A tyrosine on a helix of the target, a putative redox protein, sat among the heavy-chain loops of a 228-residue antibody Fv. Around it lay a tryptophan and a run of lysines and arginines. Every structure and binding outcome described here came from computation, and none from experiment.

Target sequence: MADYSTKAVWVGGHQGELNCSNGAVMPFSAPAELHGEPDVMTPEDAFVGALNSCFMLMFIWAVERLKIDLKSYECEVVGHVKEFLDRTSTFSGMTLRPKIVVRNCSERDVQRALKLAEKYSLIWQSITAEVTLSPEIKILQ

Starting Fv: VH: QVQLQQWGAGLLKPSETLSLTCAVYGGSLIGHVWSWIRQPPGKGLEWIGEILVDVITRYNPSLKSRVTMSVDTSKNQFSLKVSSVTAADTAVYFCARNGDIDEAGLVWGKGTTVTVSS VL: QSVLTQPPSASGTPGQRVSISCSGSSSNIGSNDVWWYQQLPGTAPKLLIFGDNRRPSGVPDRFSGSKSGTSASLAISGLRSEDEADYYCAAWDSSLKAWVFGTGTKVTVL

Modelled complex:
Amino acid sequence: MADYSTKAVWVGGHQGELNCSNGAVMPFSAPAELHGEPDVMTPEDAFVGALNSCFMLMFIWAVERLKIDLKSYECEVVGHVKEFLDRTSTFSGMTLRPKIVVRNCSERDVQRALKLAEKYSLIWQSITAEVTLSPEIKILQ
Amino acid sequence: QVQLQQWGAGLLKPSETLSLTCAVYGGSLIGHVWSWIRQPPGKGLEWIGEILVDVITRYNPSLKSRVTMSVDTSKNQFSLKVSSVTAADTAVYFCARNGDIDEAGLVWGKGTTVTVSS
Amino acid sequence: QSVLTQPPSASGTPGQRVSISCSGSSSNIGSNDVWWYQQLPGTAPKLLIFGDNRRPSGVPDRFSGSKSGTSASLAISGLRSEDEADYYCAAWDSSLKAWVFGTGTKVTVL
């Protein structure tokens, strides 16, 4: 099993850069409302995006295994934040809404691919928030 | 065509660590799910665990405190260790490629008999 | 303990149809695909059915699978002497997060 590491480097104000071990650099900031930069990824975006991107990649892997002719894929993920009376907050849930277009296969085959993507998504299996999958599937001839 | 060759020590004393290796020929470990399954004498099949390299490893909950799977990608091999063995661990142990419904992905090793003495 | 239950044996004469049941639960067969394996004496298991009812290349069409609710069935039509083997169902169990195998059925050709 591989380890994953990042290095966060402060670049002034309420922003920084994440340096990934593979060489990628991801700028991040507090939200603009909290004196961060507009149009820069927030830690909350990165958290929700980790689930979103991991699920997409595992879905692509699954359709390759099942030989599904995938024509298009996009997915909105909404992270639901709950605030408690003691003023603490957590992500209570995540809702994934993939829009999937496939050709010459059954909806059941697509549902199988979705279950494999869930089963093998490291991020989905690592978070405590309740994850809900709500797909929209279109089958072309 | 993918072929599996497996080996390891076949006779152990109680409390020792079982160690088995499976070599994969004619295909890559990457992108496929690899597993260990065992079959006690005269009994059915029991799943031990599976690995999708650099993604996830899972173990049978009844065994997970004693089981470790590992991968050596440079040798195209994956391995099983079972610690603190008892007579209940006596079985034929199979490595396999599973979790993949492609016809080519359903390959089992020939099995390795492991006996734990009393 | 096995969570998938099969009859311990089944038999038929050549040409007959033999069916093997596999009884599970909502966390395994009810939610996930069923797989069927054939194990000839002294050999490793071989996949016969995946995805509840699909055959890999090289498996004769006289083998068929079906599923209803939390139960699955393997049928062997046109029974032949080479079909004498042990047969196992399998499914992922989402509650245990583990693969579970059936108790096995020995098919005898009379």

Numbering ran sequentially along each chain, not by an antibody scheme. In the starting model, heavy Val33 and Leu52 rested against target Trp61 and Tyr120, while heavy Glu50 formed a salt bridge with target Lys119 and a hydrogen bond with Tyr120. The light chain's CDR-L1 and CDR-L2 faced target Arg108, Arg112 and Lys115. Each variant was made from, and compared with, the best design so far, called the parent sequence.

## Variant 1: heavy p.Ile56Arg

Heavy Ile56, in CDR-H2, lay against target Tyr120 and Gln125. Once p.Ile56Arg was introduced, the predicted interaction weakened sharply, and the mutation was dropped. The variant could not be placed reliably on the target. A long, positive side chain probably made a poor substitute for a compact hydrophobic one, particularly near target Lys119.

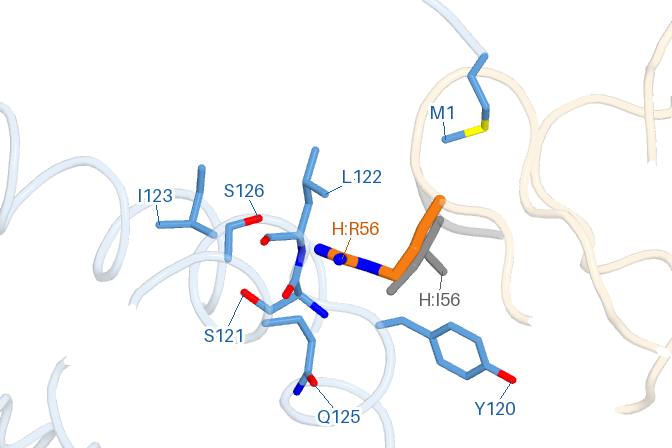
Heavy p.Ile56Arg, with the old side chain in gray, the new one in orange, and target residues including Tyr120, Leu122 and Gln125 in blue. Dashes in these pictures mark polar contacts in a single prediction; the description keeps to bonds found in a majority of the models.

## Variant 2: heavy p.Leu52Val and p.Asp100Glu

Heavy Leu52, in CDR-H2, touched target Trp61 and Tyr120, whereas heavy Asp100, in CDR-H3, had no consistent partner. Following both mutations, the Fv was predicted to bind far more weakly, and neither was kept. No dependable binding geometry emerged. Shortening the leucine could have loosened the packing on the aromatic rings, but this pair alone could not assign the loss.

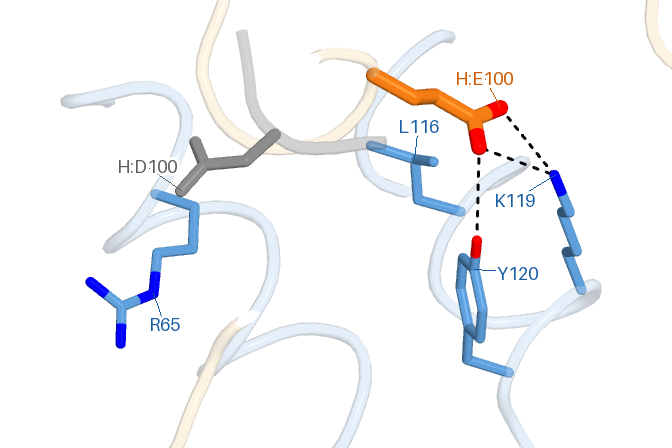
Heavy p.Asp100Glu with target Arg65, Leu116, Lys119 and Tyr120.

## Variant 3: light p.Arg54Trp and p.Trp99Gln

Light Arg54, in CDR-L2, formed a salt bridge with target Asp109 but also sat near the positive Arg112. Light Trp99, in CDR-L3, only grazed target Lys119. With both mutations installed, the Fv was modelled as a roughly equivalent binder, and the parent sequence stood.

Light Trp54 leaned on target Arg108, and light Gln99 made no lasting contact. The salt bridges from light Asp33 to target Arg112 and from light Asp52 to target Arg108 disappeared, while heavy Glu103 gained one with Arg112. These gains and losses may have cancelled.

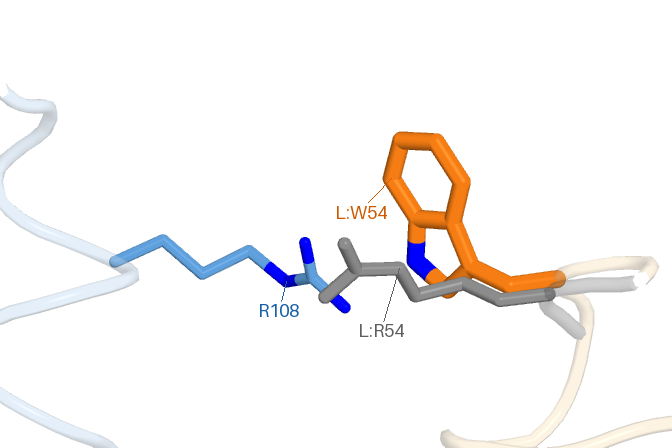
Light p.Arg54Trp with target Arg108.

## Variant 4: heavy p.Leu52Val

Heavy Leu52, the contact for target Trp61 and Tyr120, was now changed alone. The mutation was expected to weaken the complex greatly and was not retained. Again the model gave no trustworthy placement, so valine was enough to produce a large loss without heavy p.Asp100Glu. Valine is a carbon shorter and branches closer to the backbone, which suggested that this position needed leucine's reach and shape as well as its hydrophobicity.

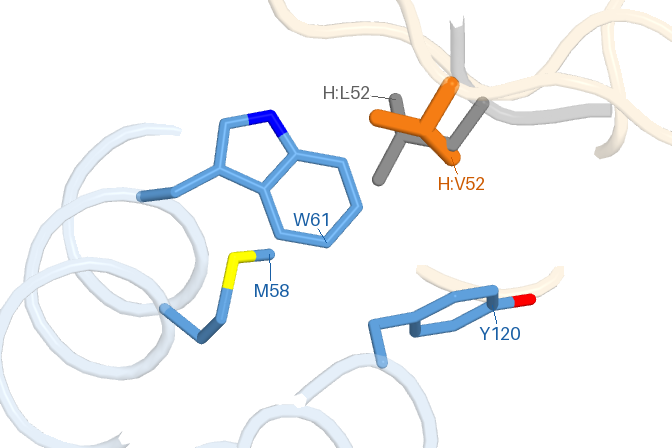
Heavy p.Leu52Val with target Met58, Trp61 and Tyr120.

## Variant 5: heavy p.Asp100Ser

Heavy Asp100 had no stable contact with the target in the parent sequence. The p.Asp100Ser variant showed essentially unchanged predicted binding and was not carried forward. Serine also found no partner, although heavy Asp54 now touched target Ala2 and hydrogen-bonded to its backbone. The charge at heavy position 100 seemed to contribute little in this background.

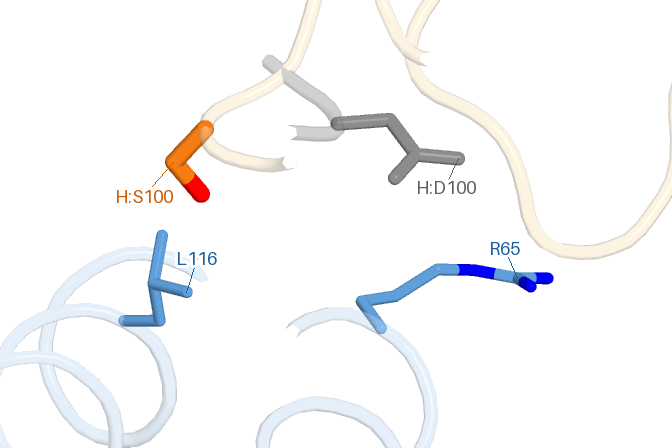
Heavy p.Asp100Ser with target Arg65 and Leu116.

## Variant 6: heavy p.Ile101Pro

Heavy Ile101, in CDR-H3, brushed target Arg65 and Leu66. Computed binding with p.Ile101Pro held about level, and the parent sequence stayed. Proline kept only a faint contact with Leu66. The loop apparently tolerated a more rigid backbone, and there had been little packing to lose.

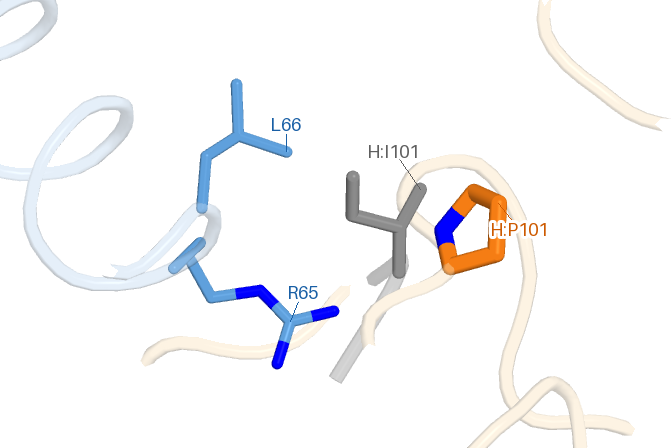
Heavy p.Ile101Pro with target Arg65 and Leu66.

## Variant 7: light p.Asp33Asn

Light Asp33, in CDR-L1, formed a salt bridge with target Arg112. Once p.Asp33Asn was introduced, the modelled interaction weakened, so aspartate was retained. The variant's position on the target was uncertain. Asparagine has nearly the same shape but no charge, which pointed to lost attraction to this basic patch. Variant 3 had lost the same bridge without a net cost, but it had kept the aspartate and gained another acidic partner for Arg112.

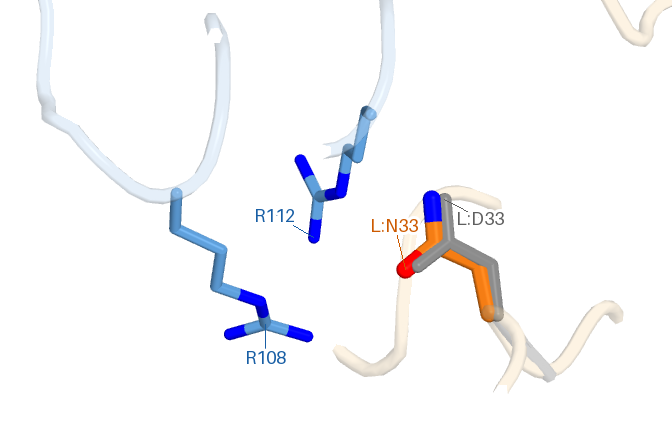
Light p.Asp33Asn with target Arg108 and Arg112.

## Variant 8: heavy p.Ile56Glu

An acid replaced heavy Ile56, beside target Tyr120 and Gln125. Following p.Ile56Glu, the Fv was computed to bind much more weakly, and the mutation was discarded. No reliable arrangement of the complex was found. With both charges now faring badly here, the likelier cause was the loss of nonpolar packing, together with the cost of partly burying a charge.

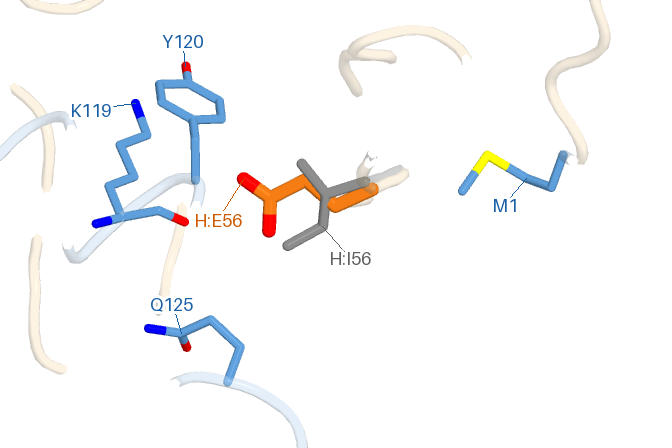
Heavy p.Ile56Glu with target Lys119, Tyr120 and Gln125.

## Variant 9: heavy p.His32Glu

Heavy His32, in CDR-H1, hydrogen-bonded to target Arg65. With p.His32Glu installed, the Fv was predicted to be a comparable binder, and histidine stayed. Glutamate turned the contact into a salt bridge with the same arginine. The added attraction may have been offset by the cost of stripping water from the charged groups.

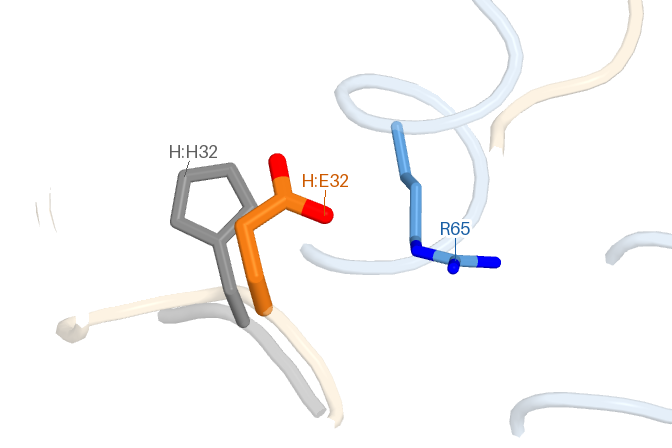
Heavy p.His32Glu with target Arg65.

## Variant 10: light p.Gly51Ala

Light Gly51, in CDR-L2, made backbone hydrogen bonds to target Arg108 and Arg112. The change to alanine was expected to strengthen the complex, and this variant became the parent sequence. Light Ala51 kept the backbone bond to Arg108 and packed against Arg112 instead of hydrogen-bonding to it. The methyl group plausibly filled a small gap beside the arginine, and may also have steadied the loop.

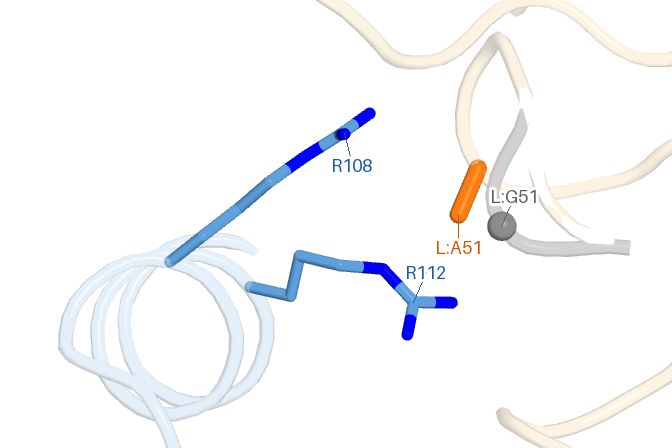
Light p.Gly51Ala with target Arg108 and Arg112.

## Variant 11: heavy p.Arg58Tyr

Heavy Arg58, in CDR-H2, lay along target Lys119 and hydrogen-bonded to its backbone. The p.Arg58Tyr variant showed improved predicted binding and became the parent sequence, carrying light Ala51 with it.

Tyrosine preserved both interactions. Heavy Glu50 regained the salt bridge to target Lys119 seen in the starting model, while losing its packing against Tyr120. Heavy Ile56 reached target Leu122, and light Ala51 added a backbone hydrogen bond to target Arg112. A neutral ring probably did the arginine's job without holding a positive charge beside the lysine.

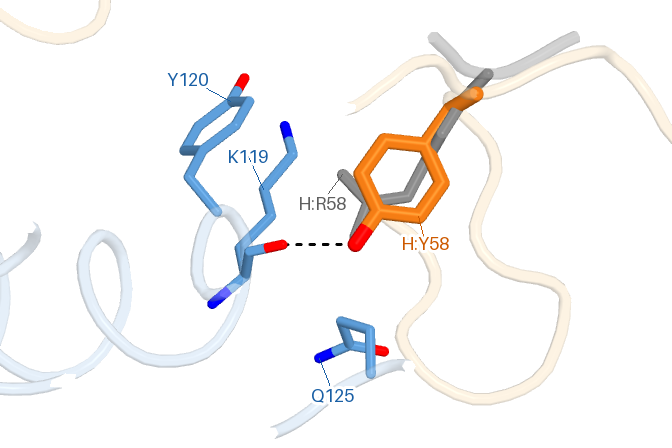
Heavy p.Arg58Tyr with target Lys119, Tyr120 and Gln125.

## Variant 12: light p.Trp92Met

Light Trp92, in CDR-L3, also pressed against target Lys119. Predicted binding with p.Trp92Met worsened greatly, and tryptophan was kept. The modelled complex was too uncertain for new contacts to be read. An indole offers a broad, electron-rich face to a lysine, and a narrow, flexible methionine likely could not replace that surface.

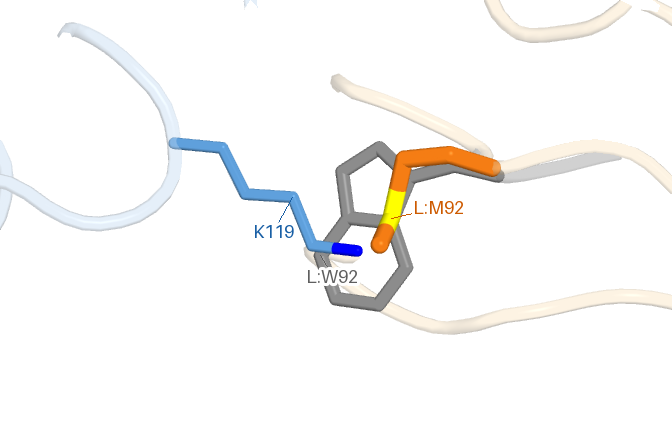
Light p.Trp92Met with target Lys119.

## Variant 13: heavy p.Ile56Phe and p.Tyr58Arg

Heavy Ile56 now touched target Tyr120, Leu122 and Gln125, and heavy Tyr58 held target Lys119 by packing and a hydrogen bond to its backbone. Once both mutations were introduced, the computed interaction weakened severely, and neither was adopted.

Heavy Phe56 touched the same residues as isoleucine had. Heavy Arg58 kept the hydrogen bond but brought its positive charge close to Lys119. Elsewhere, heavy Glu50 settled against target Tyr120, light Asp33 gained a salt bridge with target Arg108, and light Ala51 lost its backbone bond to target Arg112. Undoing variant 11 probably explained some of the loss. The bulkier phenylalanine may have added to it, but was never tested alone.

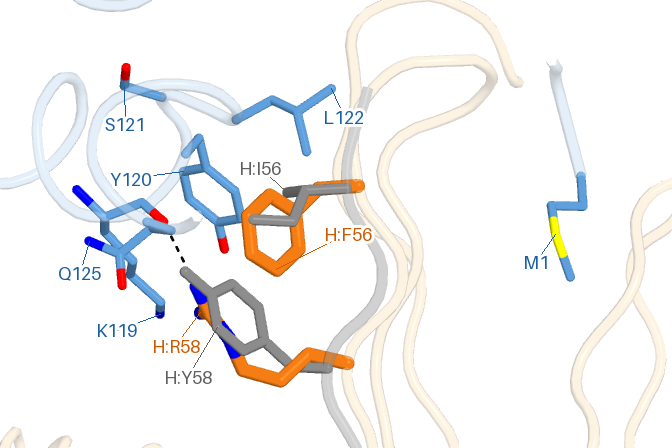
Heavy p.Ile56Phe and p.Tyr58Arg with target Lys119, Tyr120, Leu122 and Gln125.

## Variant 14: heavy p.Gly99Leu and light p.Asn53Asp

Heavy Gly99, in CDR-H3, had no persistent target contact, and light Asn53, in CDR-L2, only skimmed target Arg108. Following these mutations, the Fv was predicted to bind more strongly, and both entered the parent sequence.

Light Asp53 formed a salt bridge with Arg108. Heavy Leu99 found no regular partner, but nearby heavy Ile101 gained a backbone hydrogen bond to target Arg112 and packing against Leu116. Arg112 lost its packing with light Asp33 and its bond to the light Ala51 backbone, and light Arg54 came near the similarly charged Arg108. The gain could have come from the new charge pair, a reshaped CDR-H3, or both, as neither mutation was isolated.

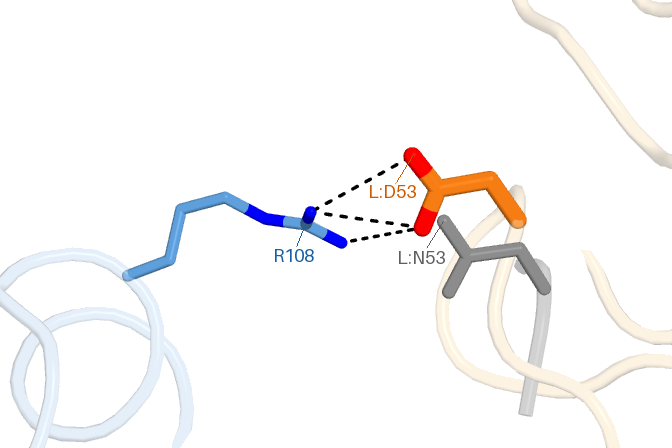
Light p.Asn53Asp with target Arg108.

## Variant 15: light p.Ser31Lys

Light Ser31, in CDR-L1, made a backbone hydrogen bond to target Lys115. With p.Ser31Lys installed, the Fv was modelled as about an equal binder, and serine remained. Lysine formed a salt bridge with target Glu118 in place of the earlier bond, apparently trading one polar contact for another of similar worth.

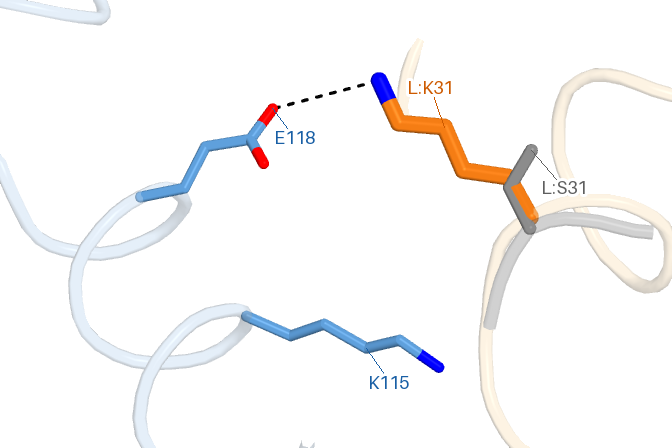
Light p.Ser31Lys with target Lys115 and Glu118.

## Variant 16: heavy p.Asp54Gly

Heavy Asp54, in CDR-H2, made only glancing contact with target Ala2 and Tyr4 in the parent sequence. The mutation was expected to leave binding about unchanged and was not taken up. Glycine still lightly touched Tyr4, suggesting that the side chain added little at this edge of the interface.

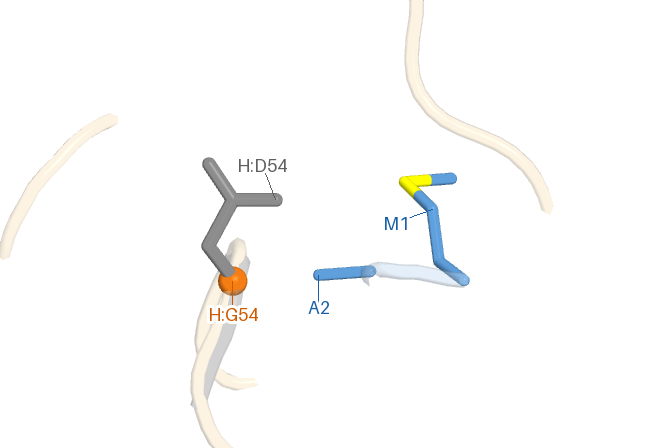
Heavy p.Asp54Gly with target Met1 and Ala2.

## The final design and the target's preferences

The best design was variant 14, which carried heavy p.Arg58Tyr and p.Gly99Leu with light p.Gly51Ala and p.Asn53Asp. Its predicted binding was far better than that of the starting Fv, and its interface was modelled with confidence.

Final Fv: VH: QVQLQQWGAGLLKPSETLSLTCAVYGGSLIGHVWSWIRQPPGKGLEWIGEILVDVITYYNPSLKSRVTMSVDTSKNQFSLKVSSVTAADTAVYFCARNLDIDEAGLVWGKGTTVTVSS VL: QSVLTQPPSASGTPGQRVSISCSGSSSNIGSNDVWWYQQLPGTAPKLLIFADDRRPSGVPDRFSGSKSGTSASLAISGLRSEDEADYYCAAWDSSLKAWVFGTGTKVTVL

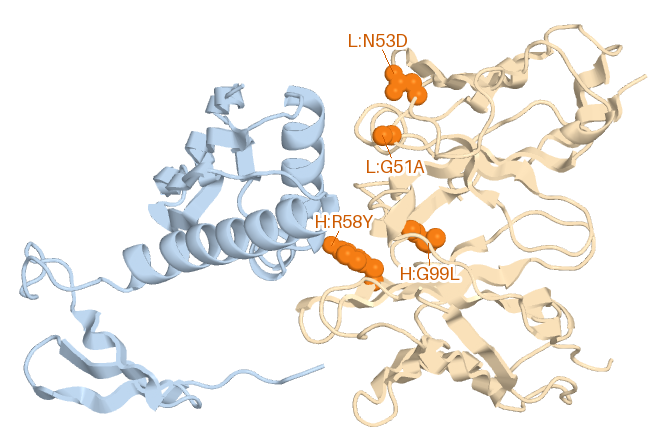
The whole final complex, with the target in pale blue, the Fv in pale orange, and side chains that differ from the start as orange spheres.

Over target Trp61 and Tyr120, the predictions favored closely fitted aliphatic side chains: leucine at heavy 52 and isoleucine at heavy 56, alongside the untested heavy Val33. Around target Lys119, they favored neutral aromatics, heavy Tyr58 and light Trp92. Heavy Glu50 and Asp100 both paired with that lysine in the final model, although Asp100 had been replaceable by serine earlier. Facing target Arg108 and Arg112, they favored an acid at light 33 and alanine over glycine at light 51, with light Asp53 supported only in combination with heavy Leu99.

The predictions argued against either charge at heavy 56, shortening heavy Leu52, arginine at heavy 58, removing the ring of light Trp92, and neutralizing light Asp33. New salt bridges at heavy 32 and light 31 brought no predicted gain where they merely replaced hydrogen bonds. Overall, the models favored a binder that covered the target's aromatic patch, flanked its Lys119 with rings, and met its Arg108 and Arg112 with negative charge.